Mutating an antibody Fv against the sulfur carrier protein ThiS

The target, ThiS from Myxococcia: MAITLNGLPHSLARGTSVAQLLVELQTPDFGAAVELNCTVVRKKDHAATELVAGDVVEIVHFVGGG

The starting antibody Fv: VH: EVQLVESGGGLVQPGGSLRLSCAASGFNIRYYAMHWVRQAPGKGLEWVAAIIARGGSTYYADSVKGRFTISADTSKNTAYLQMNSLRAEDTAVYYCSREGYTPSSTVWGQGTLVTVSS VL: DIQMTQSPSSLSASVGDRVTITCRASQDISNYLAWYQQKPGKAPKLLIYSADKLQSGVPSRFSGSRSGTDFTLTISSLQPEDFATYYCQQLSKLPTTFGQGTKVEIK

Predicted structure:
Amino acid sequence: MAITLNGLPHSLARGTSVAQLLVELQTPDFGAAVELNCTVVRKKDHAATELVAGDVVEIVHFVGGG
Amino acid sequence: EVQLVESGGGLVQPGGSLRLSCAASGFNIRYYAMHWVRQAPGKGLEWVAAIIARGGSTYYADSVKGRFTISADTSKNTAYLQMNSLRAEDTAVYYCSREGYTPSSTVWGQGTLVTVSS
Amino acid sequence: DIQMTQSPSSLSASVGDRVTITCRASQDISNYLAWYQQKPGKAPKLLIYSADKLQSGVPSRFSGSRSGTDFTLTISSLQPEDFATYYCQQLSKLPTTFGQGTKVEIK
Repeated sequence: MAITLNGLPHSLARGTSVAQLLVELQTPDFGAAVELNCTVVRKKDHAATELVAGDVVEIVHFVGGG
Repeated sequence: EVQLVESGGGLVQPGGSLRLSCAASGFNIRYYAMHWVRQAPGKGLEWVAAIIARGGSTYYADSVKGRFTISADTSKNTAYLQMNSLRAEDTAVYYCSREGYTPSSTVWGQGTLVTVSS
Repeated sequence: DIQMTQSPSSLSASVGDRVTITCRASQDISNYLAWYQQKPGKAPKLLIYSADKLQSGVPSRFSGSRSGTDFTLTISSLQPEDFATYYCQQLSKLPTTFGQGTKVEIK
């Protein structure tokens, strides 16, 4: 399935969660802010939030966020 | 294809002001934290400032707080460093850098030289 | 602030030598450490991220390791293009901080 990640197309397996996406991207486990379709996804919700085709994901990592 | 180009460096007297620009291409700065890092001639690297372009949150090294202002204009895909009350110790090459959502996707520009001298 | 103490400040080595550079963090930074190579007049180039992960396009003679707050960059067999200055950077907290640098020179 295809999503948009930081303004670019990105392919994922069906049923991929936000948590799984961050693992695949090797994003550090701190300092990442995630928005899904313009709504913040809190860290506690990453594992429970499944992505679907056409989702718009924005990820900002910042060293100061840890 | 991802590129950062700094500009605006030059010679300035102590107490003067200068504005640096960091023009980004190949990505949209709204999705990233942007940093300025400087290097005095023959010396090591020193972090100066950061901005998270989307939220406008800004962060500064103690050595520049109150004198330097980092900003971003997402419509121009450009970050800025406004430097006021310049001192001789601010003489350095100033690099801009993109902080990627993975450490491996960090990008640096080529640098712009700022010389603060009478 | 987290201080990064890098050693040695400089070293002289021959092509083919094994070179080891160390950084010590003043407090725990987990694995949030990067190694850079810098040549005169150029921006720093990322070699190693997350303490021990090799950046794409970087030769496998470069490696990184961590023991607690002690971090090591190793060049297994020094090549002519490796004569440069090397920096570590901690990425755990602001202000993000760099080691003082290690200049690797031709013997």

Residues are numbered sequentially along each chain, not by an antibody scheme. The site on ThiS includes nonpolar L5, L25, P28, V60, F62 and V63, polar N6, Q26 and H61, and acidic E35 and E58. All structures and binding effects here, however plausible, are computed rather than measured. Each mutant is made from the incumbent, the best design so far, and compared with it.

What does heavy-chain N28->H/R54->K/T102->N do to the starting design?

Result: Predicted binding is stronger, and this mutant becomes the incumbent. In CDR-H1, H28 reaches target G7, where asparagine had no steady partner. In CDR-H2, K54 keeps the salt bridges to target E35 and E58, while CDR-H3 position 102 trades target L25 for Q26. The added histidine contact may help, but the three effects cannot be separated.

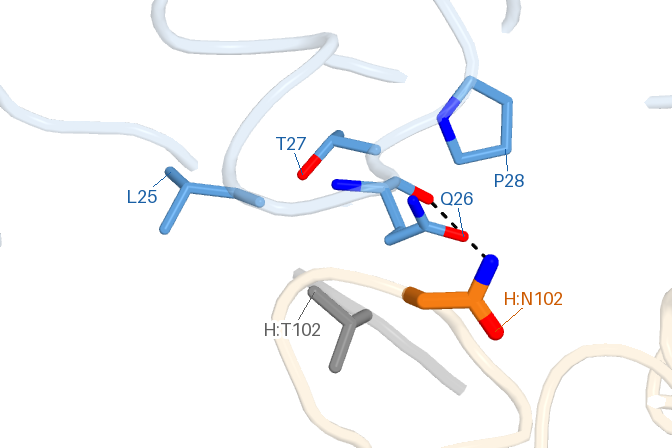
Heavy-chain T102->N beside target L25 and Q26, with the old side chain gray, the new one orange and target residues blue. Throughout, dashed lines are the polar contacts of just the one model drawn; the text follows the consensus of the predictions, so the two can differ.

How does heavy-chain P103->T, in CDR-H3, fare?

Result: It brings a large predicted loss. Proline rests against target P28, whereas the mutant has no reliable placement. The rigid ring probably both shapes the loop and supplies a nonpolar surface.

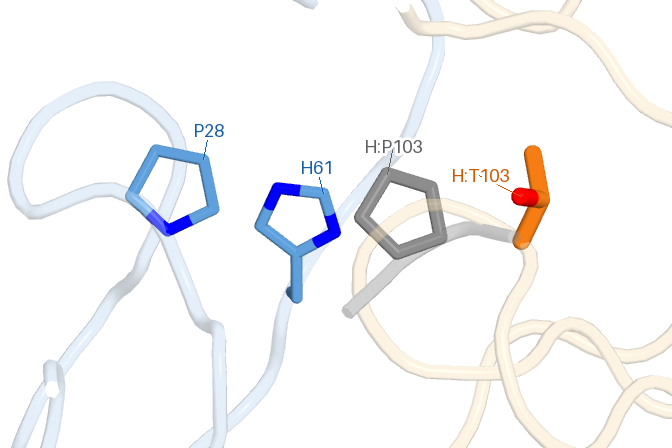
Heavy-chain P103->T near target P28 and H61.

What follows from heavy-chain K54->R/E99->L?

Result: Predicted binding is far weaker, and the docking becomes uncertain. E99, in CDR-H3, hydrogen-bonds to target H61 and touches V63; leucine cannot make that bond. Since R54 already paired with the target's acids in the starting design, L99 is the likelier cause.

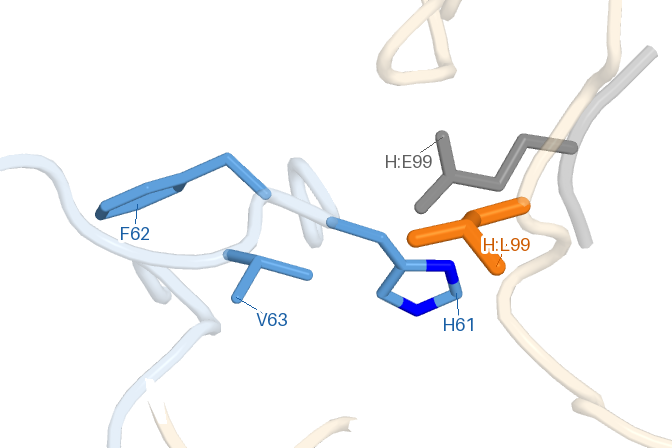
Heavy-chain E99->L with target H61, F62 and V63.

What about heavy-chain Y101->R/N102->L, both in CDR-H3?

Result: The modelled interface deteriorates sharply, leaving no dependable arrangement. In the incumbent, Y101 lies against target L5, L25 and I59, and N102 against Q26. A charge on that hydrophobic patch is plausibly costly, though the leucine may contribute.

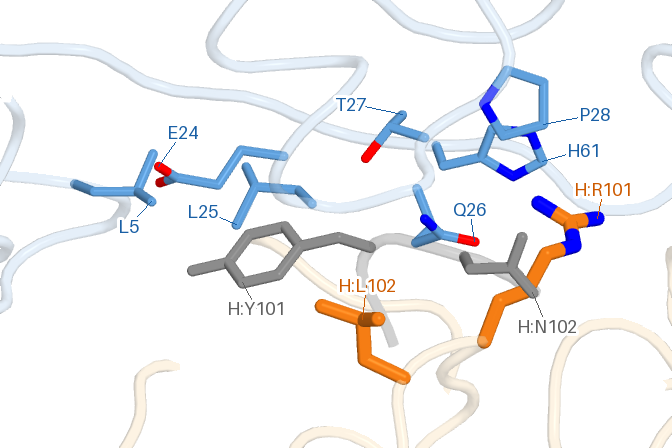
Heavy-chain Y101->R/N102->L, overlaid on the incumbent's pose, near target L5, L25 and Q26.

What does heavy-chain E99->N do alone?

Result: It is predicted to impair binding severely, and the complex is no longer well defined. Asparagine is polar but shorter and uncharged, so it may be unable to reproduce glutamate's bond to target H61.

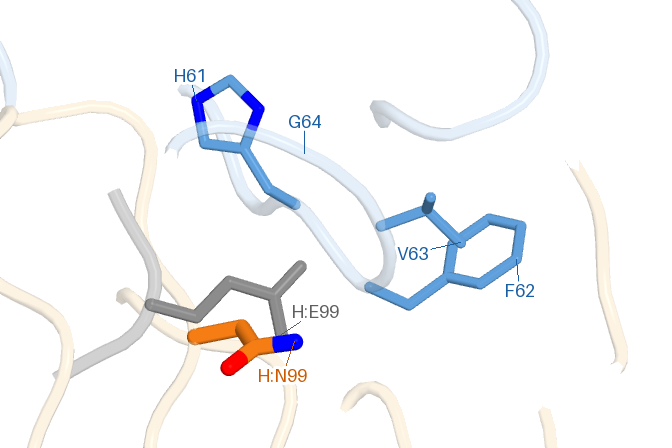
Heavy-chain E99->N beside target H61 through G64.

How does heavy-chain I52->T/E99->G with light-chain K93->L compare?

Result: The predicted loss is large, with no trustworthy pose. Threonine offers less nonpolar surface where heavy-chain I52 meets target F62, and glycine removes the side chain that bonds to H61. Either could matter; light-chain K93, in CDR-L3, has no steady contact to lose.

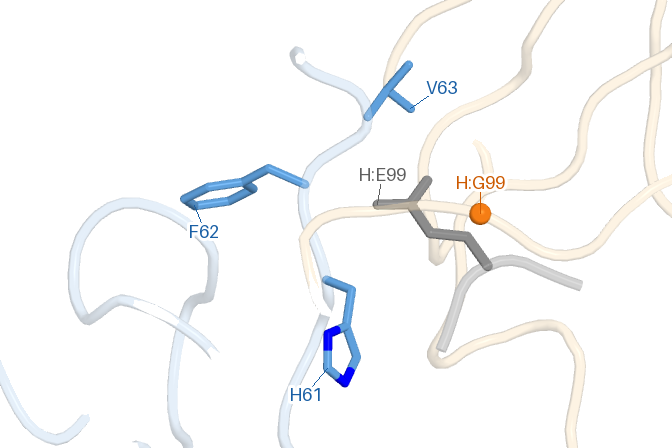
Heavy-chain E99->G near target H61, F62 and V63.

What happens with heavy-chain Y31->H and light-chain L94->M?

Result: Predicted binding is much weaker. Y31, in CDR-H1, covers target N6, G7 and E58, while L94, in CDR-L3, meets V63. The replacements may fit these surfaces less well, but the mutant's placement is too uncertain to say which matters.

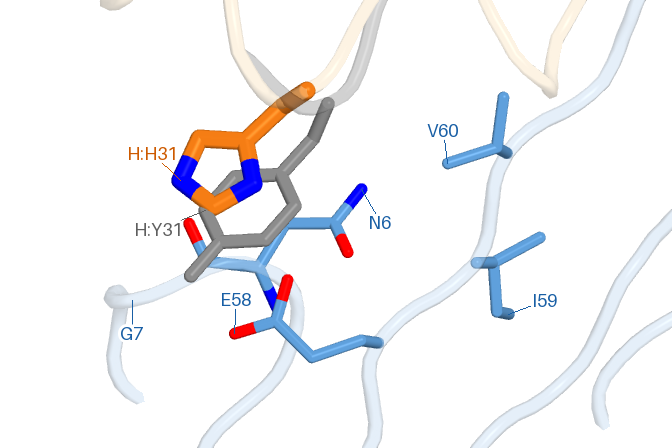
Heavy-chain Y31->H with target N6, G7 and E58.

What is the effect of heavy-chain K54->R/Y101->D with light-chain K93->N?

Result: The modelled interface deteriorates greatly, and no clear binding mode emerges. Aspartate replaces a broad ring with a small charged group beside target L5, L25 and I59. That mismatch is a likely cause, though it is not isolated.

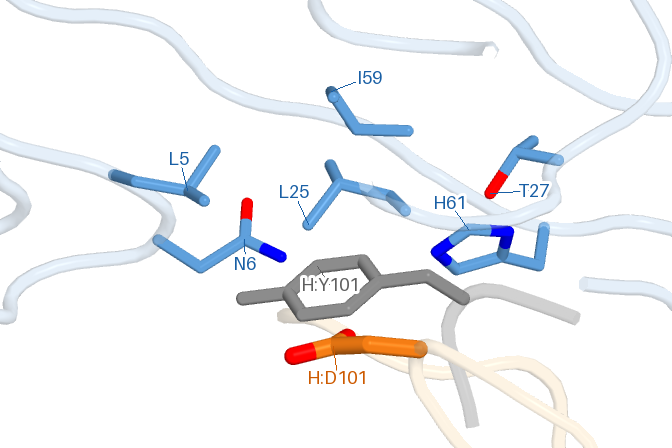
Heavy-chain Y101->D among target L5, L25 and I59.

And heavy-chain Y31->L/E99->Y with light-chain L91->F?

Result: This is a large predicted loss, without a settled pose. The heavy chain gives up its ring at target N6 and its acid at H61. Light-chain L91 only grazes target V63, and bulkier rings at both 91 and 99 might crowd that region.

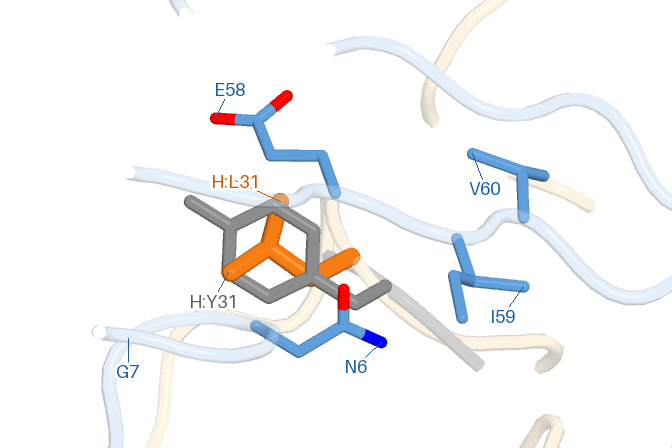
Heavy-chain Y31->L near target N6, G7 and E58.

What does heavy-chain G55->Y, in CDR-H2, do?

Result: It is predicted to improve binding greatly, and joins the incumbent. Glycine makes no steady contact, whereas tyrosine lies against target V60, probably covering unused hydrophobic surface. Elsewhere, heavy-chain H28 reaches target L8, and Y31 and Y32 gain hydrogen bonds to target E58 and N6, respectively. Heavy-chain N102 lets go of target Q26, and light-chain Y32 of F30.

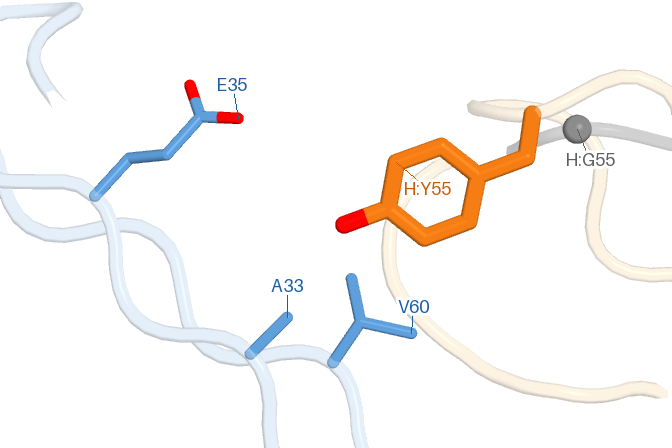
Heavy-chain G55->Y beside target A33, E35 and V60.

How does heavy-chain G26->V/K54->A/Y101->F fare?

Result: Predicted binding is weaker. F101 keeps tyrosine's contacts, and position 26 still only brushes target L8. A54 touches target V60 but forfeits the salt bridges to E35 and E58, the most plausible cost. Heavy-chain E99 also loses its bond to target H61.

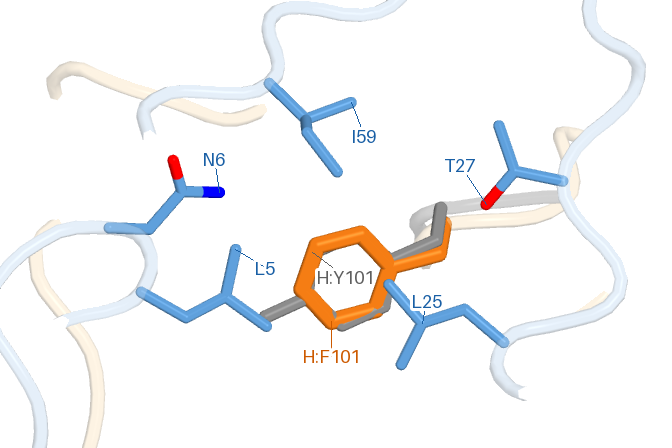
Heavy-chain Y101->F with target L5, L25, T27 and I59.

What comes of heavy-chain I52->F, in CDR-H2?

Result: The modelled interface deteriorates markedly. Phenylalanine keeps target F62 and adds V60, yet heavy-chain Y32 loses target N6, and Y101 loses its backbone hydrogen bond to target T27. The larger ring may shift the whole fit, at a cost that new contacts do not repay.

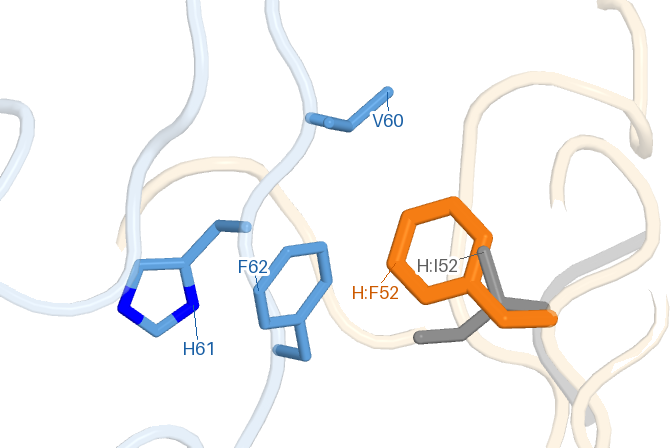
Heavy-chain I52->F near target V60, H61 and F62.

What if the mutation is heavy-chain Y31->G?

Result: It is predicted to impair binding. Tyrosine's packing against target N6 and E58, and its hydrogen bond to E58, give way to glancing contacts. Heavy-chain H28 also loosens its hold on target G7 and L8. A new salt bridge from heavy-chain R30 to target E58 apparently cannot replace the ring.

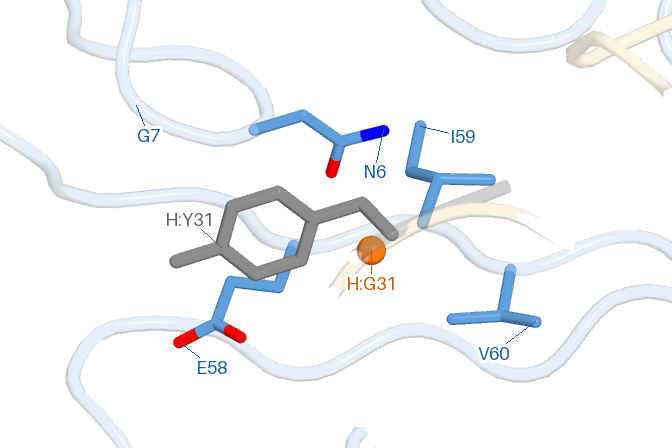
Heavy-chain Y31->G beside target N6, E58, I59 and V60.

How does heavy-chain Y31->R/Y32->S compare?

Result: A large predicted loss follows. R31 keeps target N6 and forms a salt bridge with E58, but S32 loses tyrosine's contact with N6, and heavy-chain H28 leaves target G7 and L8. Packing across CDR-H1 seems to matter more than an extra charge pair.

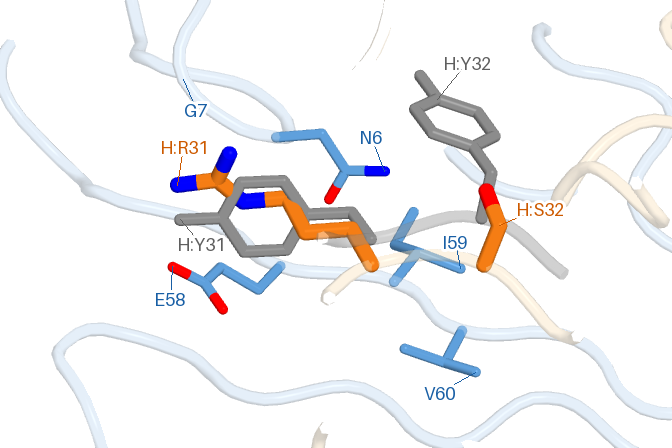
Heavy-chain Y31->R/Y32->S with target N6, G7 and E58.

What about heavy-chain E99->M with light-chain Y32->V?

Result: The modelled interface deteriorates. Neither new side chain has a steady partner, whereas E99 engaged target H61, F62 and V63, and the CDR-L1 tyrosine met P28. Heavy-chain Y31 and Y32 pick up target H61, which may explain why this loss is milder than in the other mutants at 99.

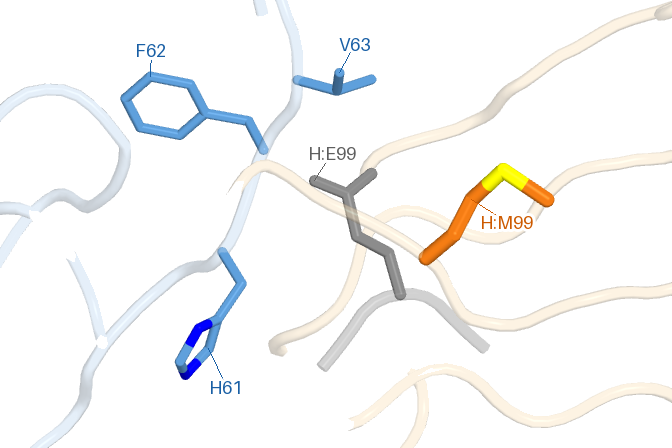
Heavy-chain E99->M near target H61, F62 and V63.

What happens with heavy-chain A50->Y/G100->N and light-chain Y32->L?

Result: Predicted binding weakens. Heavy-chain A50 touches target F62 and G100 skims H61, but their larger replacements hold neither, perhaps for lack of room. Light-chain position 32 shifts from target P28 to F30, and heavy-chain Y101 loses its bond to target T27. No single mutation can be blamed.

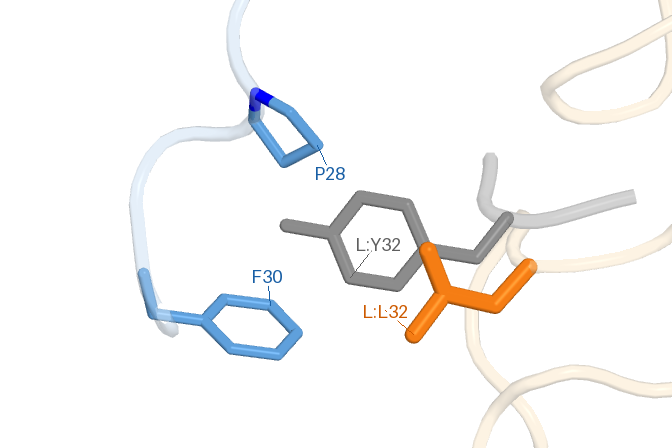
Light-chain Y32->L beside target P28 and F30.

What does heavy-chain Y31->F/Y32->F do?

Result: The modelled interface improves, and both mutations are kept. F31 still lies against target N6 and E58, and F32 against N6, although the hydroxyl hydrogen bonds are gone. Heavy-chain Y101 gains target N6, while E99 loses its bond to target H61. The rings appear sufficient, but the contacts do not clearly explain the gain.

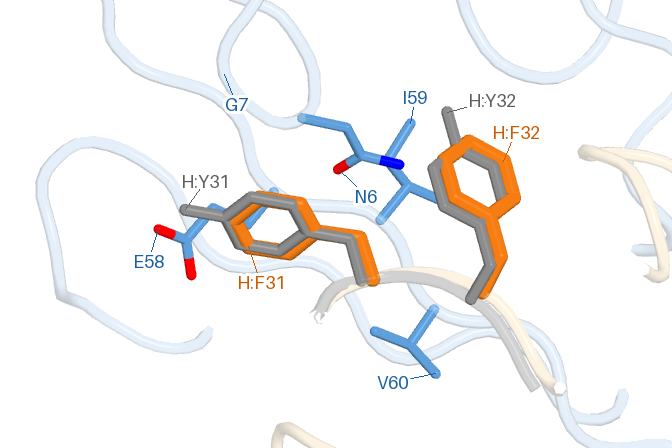
Heavy-chain Y31->F/Y32->F near target N6, G7 and E58.

The best design overall carries heavy-chain N28->H/Y31->F/Y32->F/R54->K/G55->Y/T102->N and an unchanged light chain. Its interface is modelled with confidence, and predicted binding is far stronger than at the start.

Its sequence: VH: EVQLVESGGGLVQPGGSLRLSCAASGFHIRFFAMHWVRQAPGKGLEWVAAIIAKYGSTYYADSVKGRFTISADTSKNTAYLQMNSLRAEDTAVYYCSREGYNPSSTVWGQGTLVTVSS VL: DIQMTQSPSSLSASVGDRVTITCRASQDISNYLAWYQQKPGKAPKLLIYSADKLQSGVPSRFSGSRSGTDFTLTISSLQPEDFATYYCQQLSKLPTTFGQGTKVEIK

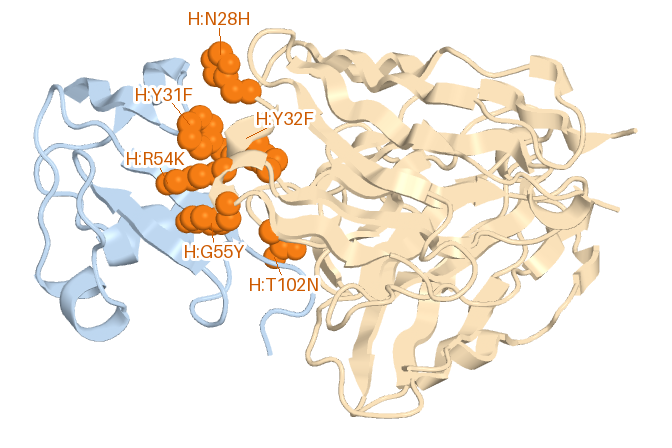
The whole final complex, with the target pale blue, the binder pale orange and side chains that differ from the start as orange spheres.

Against this face of ThiS, the predictions favor aromatic packing supported by a few well-placed charges. On the heavy chain, they favor tyrosine at 55 over target V60 and F62, the clearest single gain; phenylalanines at 31 and 32 around target N6; and an aromatic ring at 101 against target L5 and L25. They also favor keeping heavy-chain I52 at target F62, P103 at target P28, and a positive residue at 54 facing target E35 and E58. Heavy-chain E99 is preferred beside target H61 and V63, even though its hydrogen bond does not always persist. Heavy-chain H28 and N102 and light-chain Y32 and L94 add contacts, but none is tested alone.

The predictions disfavor a bulky ring at heavy-chain 52, glycine at 31, asparagine at 99 and threonine at 103. Less directly, the combined mutants argue against a charge at heavy-chain 101, a small residue at 32 or the loss of the charge at 54. An added contact or salt bridge can still come with a predicted loss when the packing elsewhere gives way.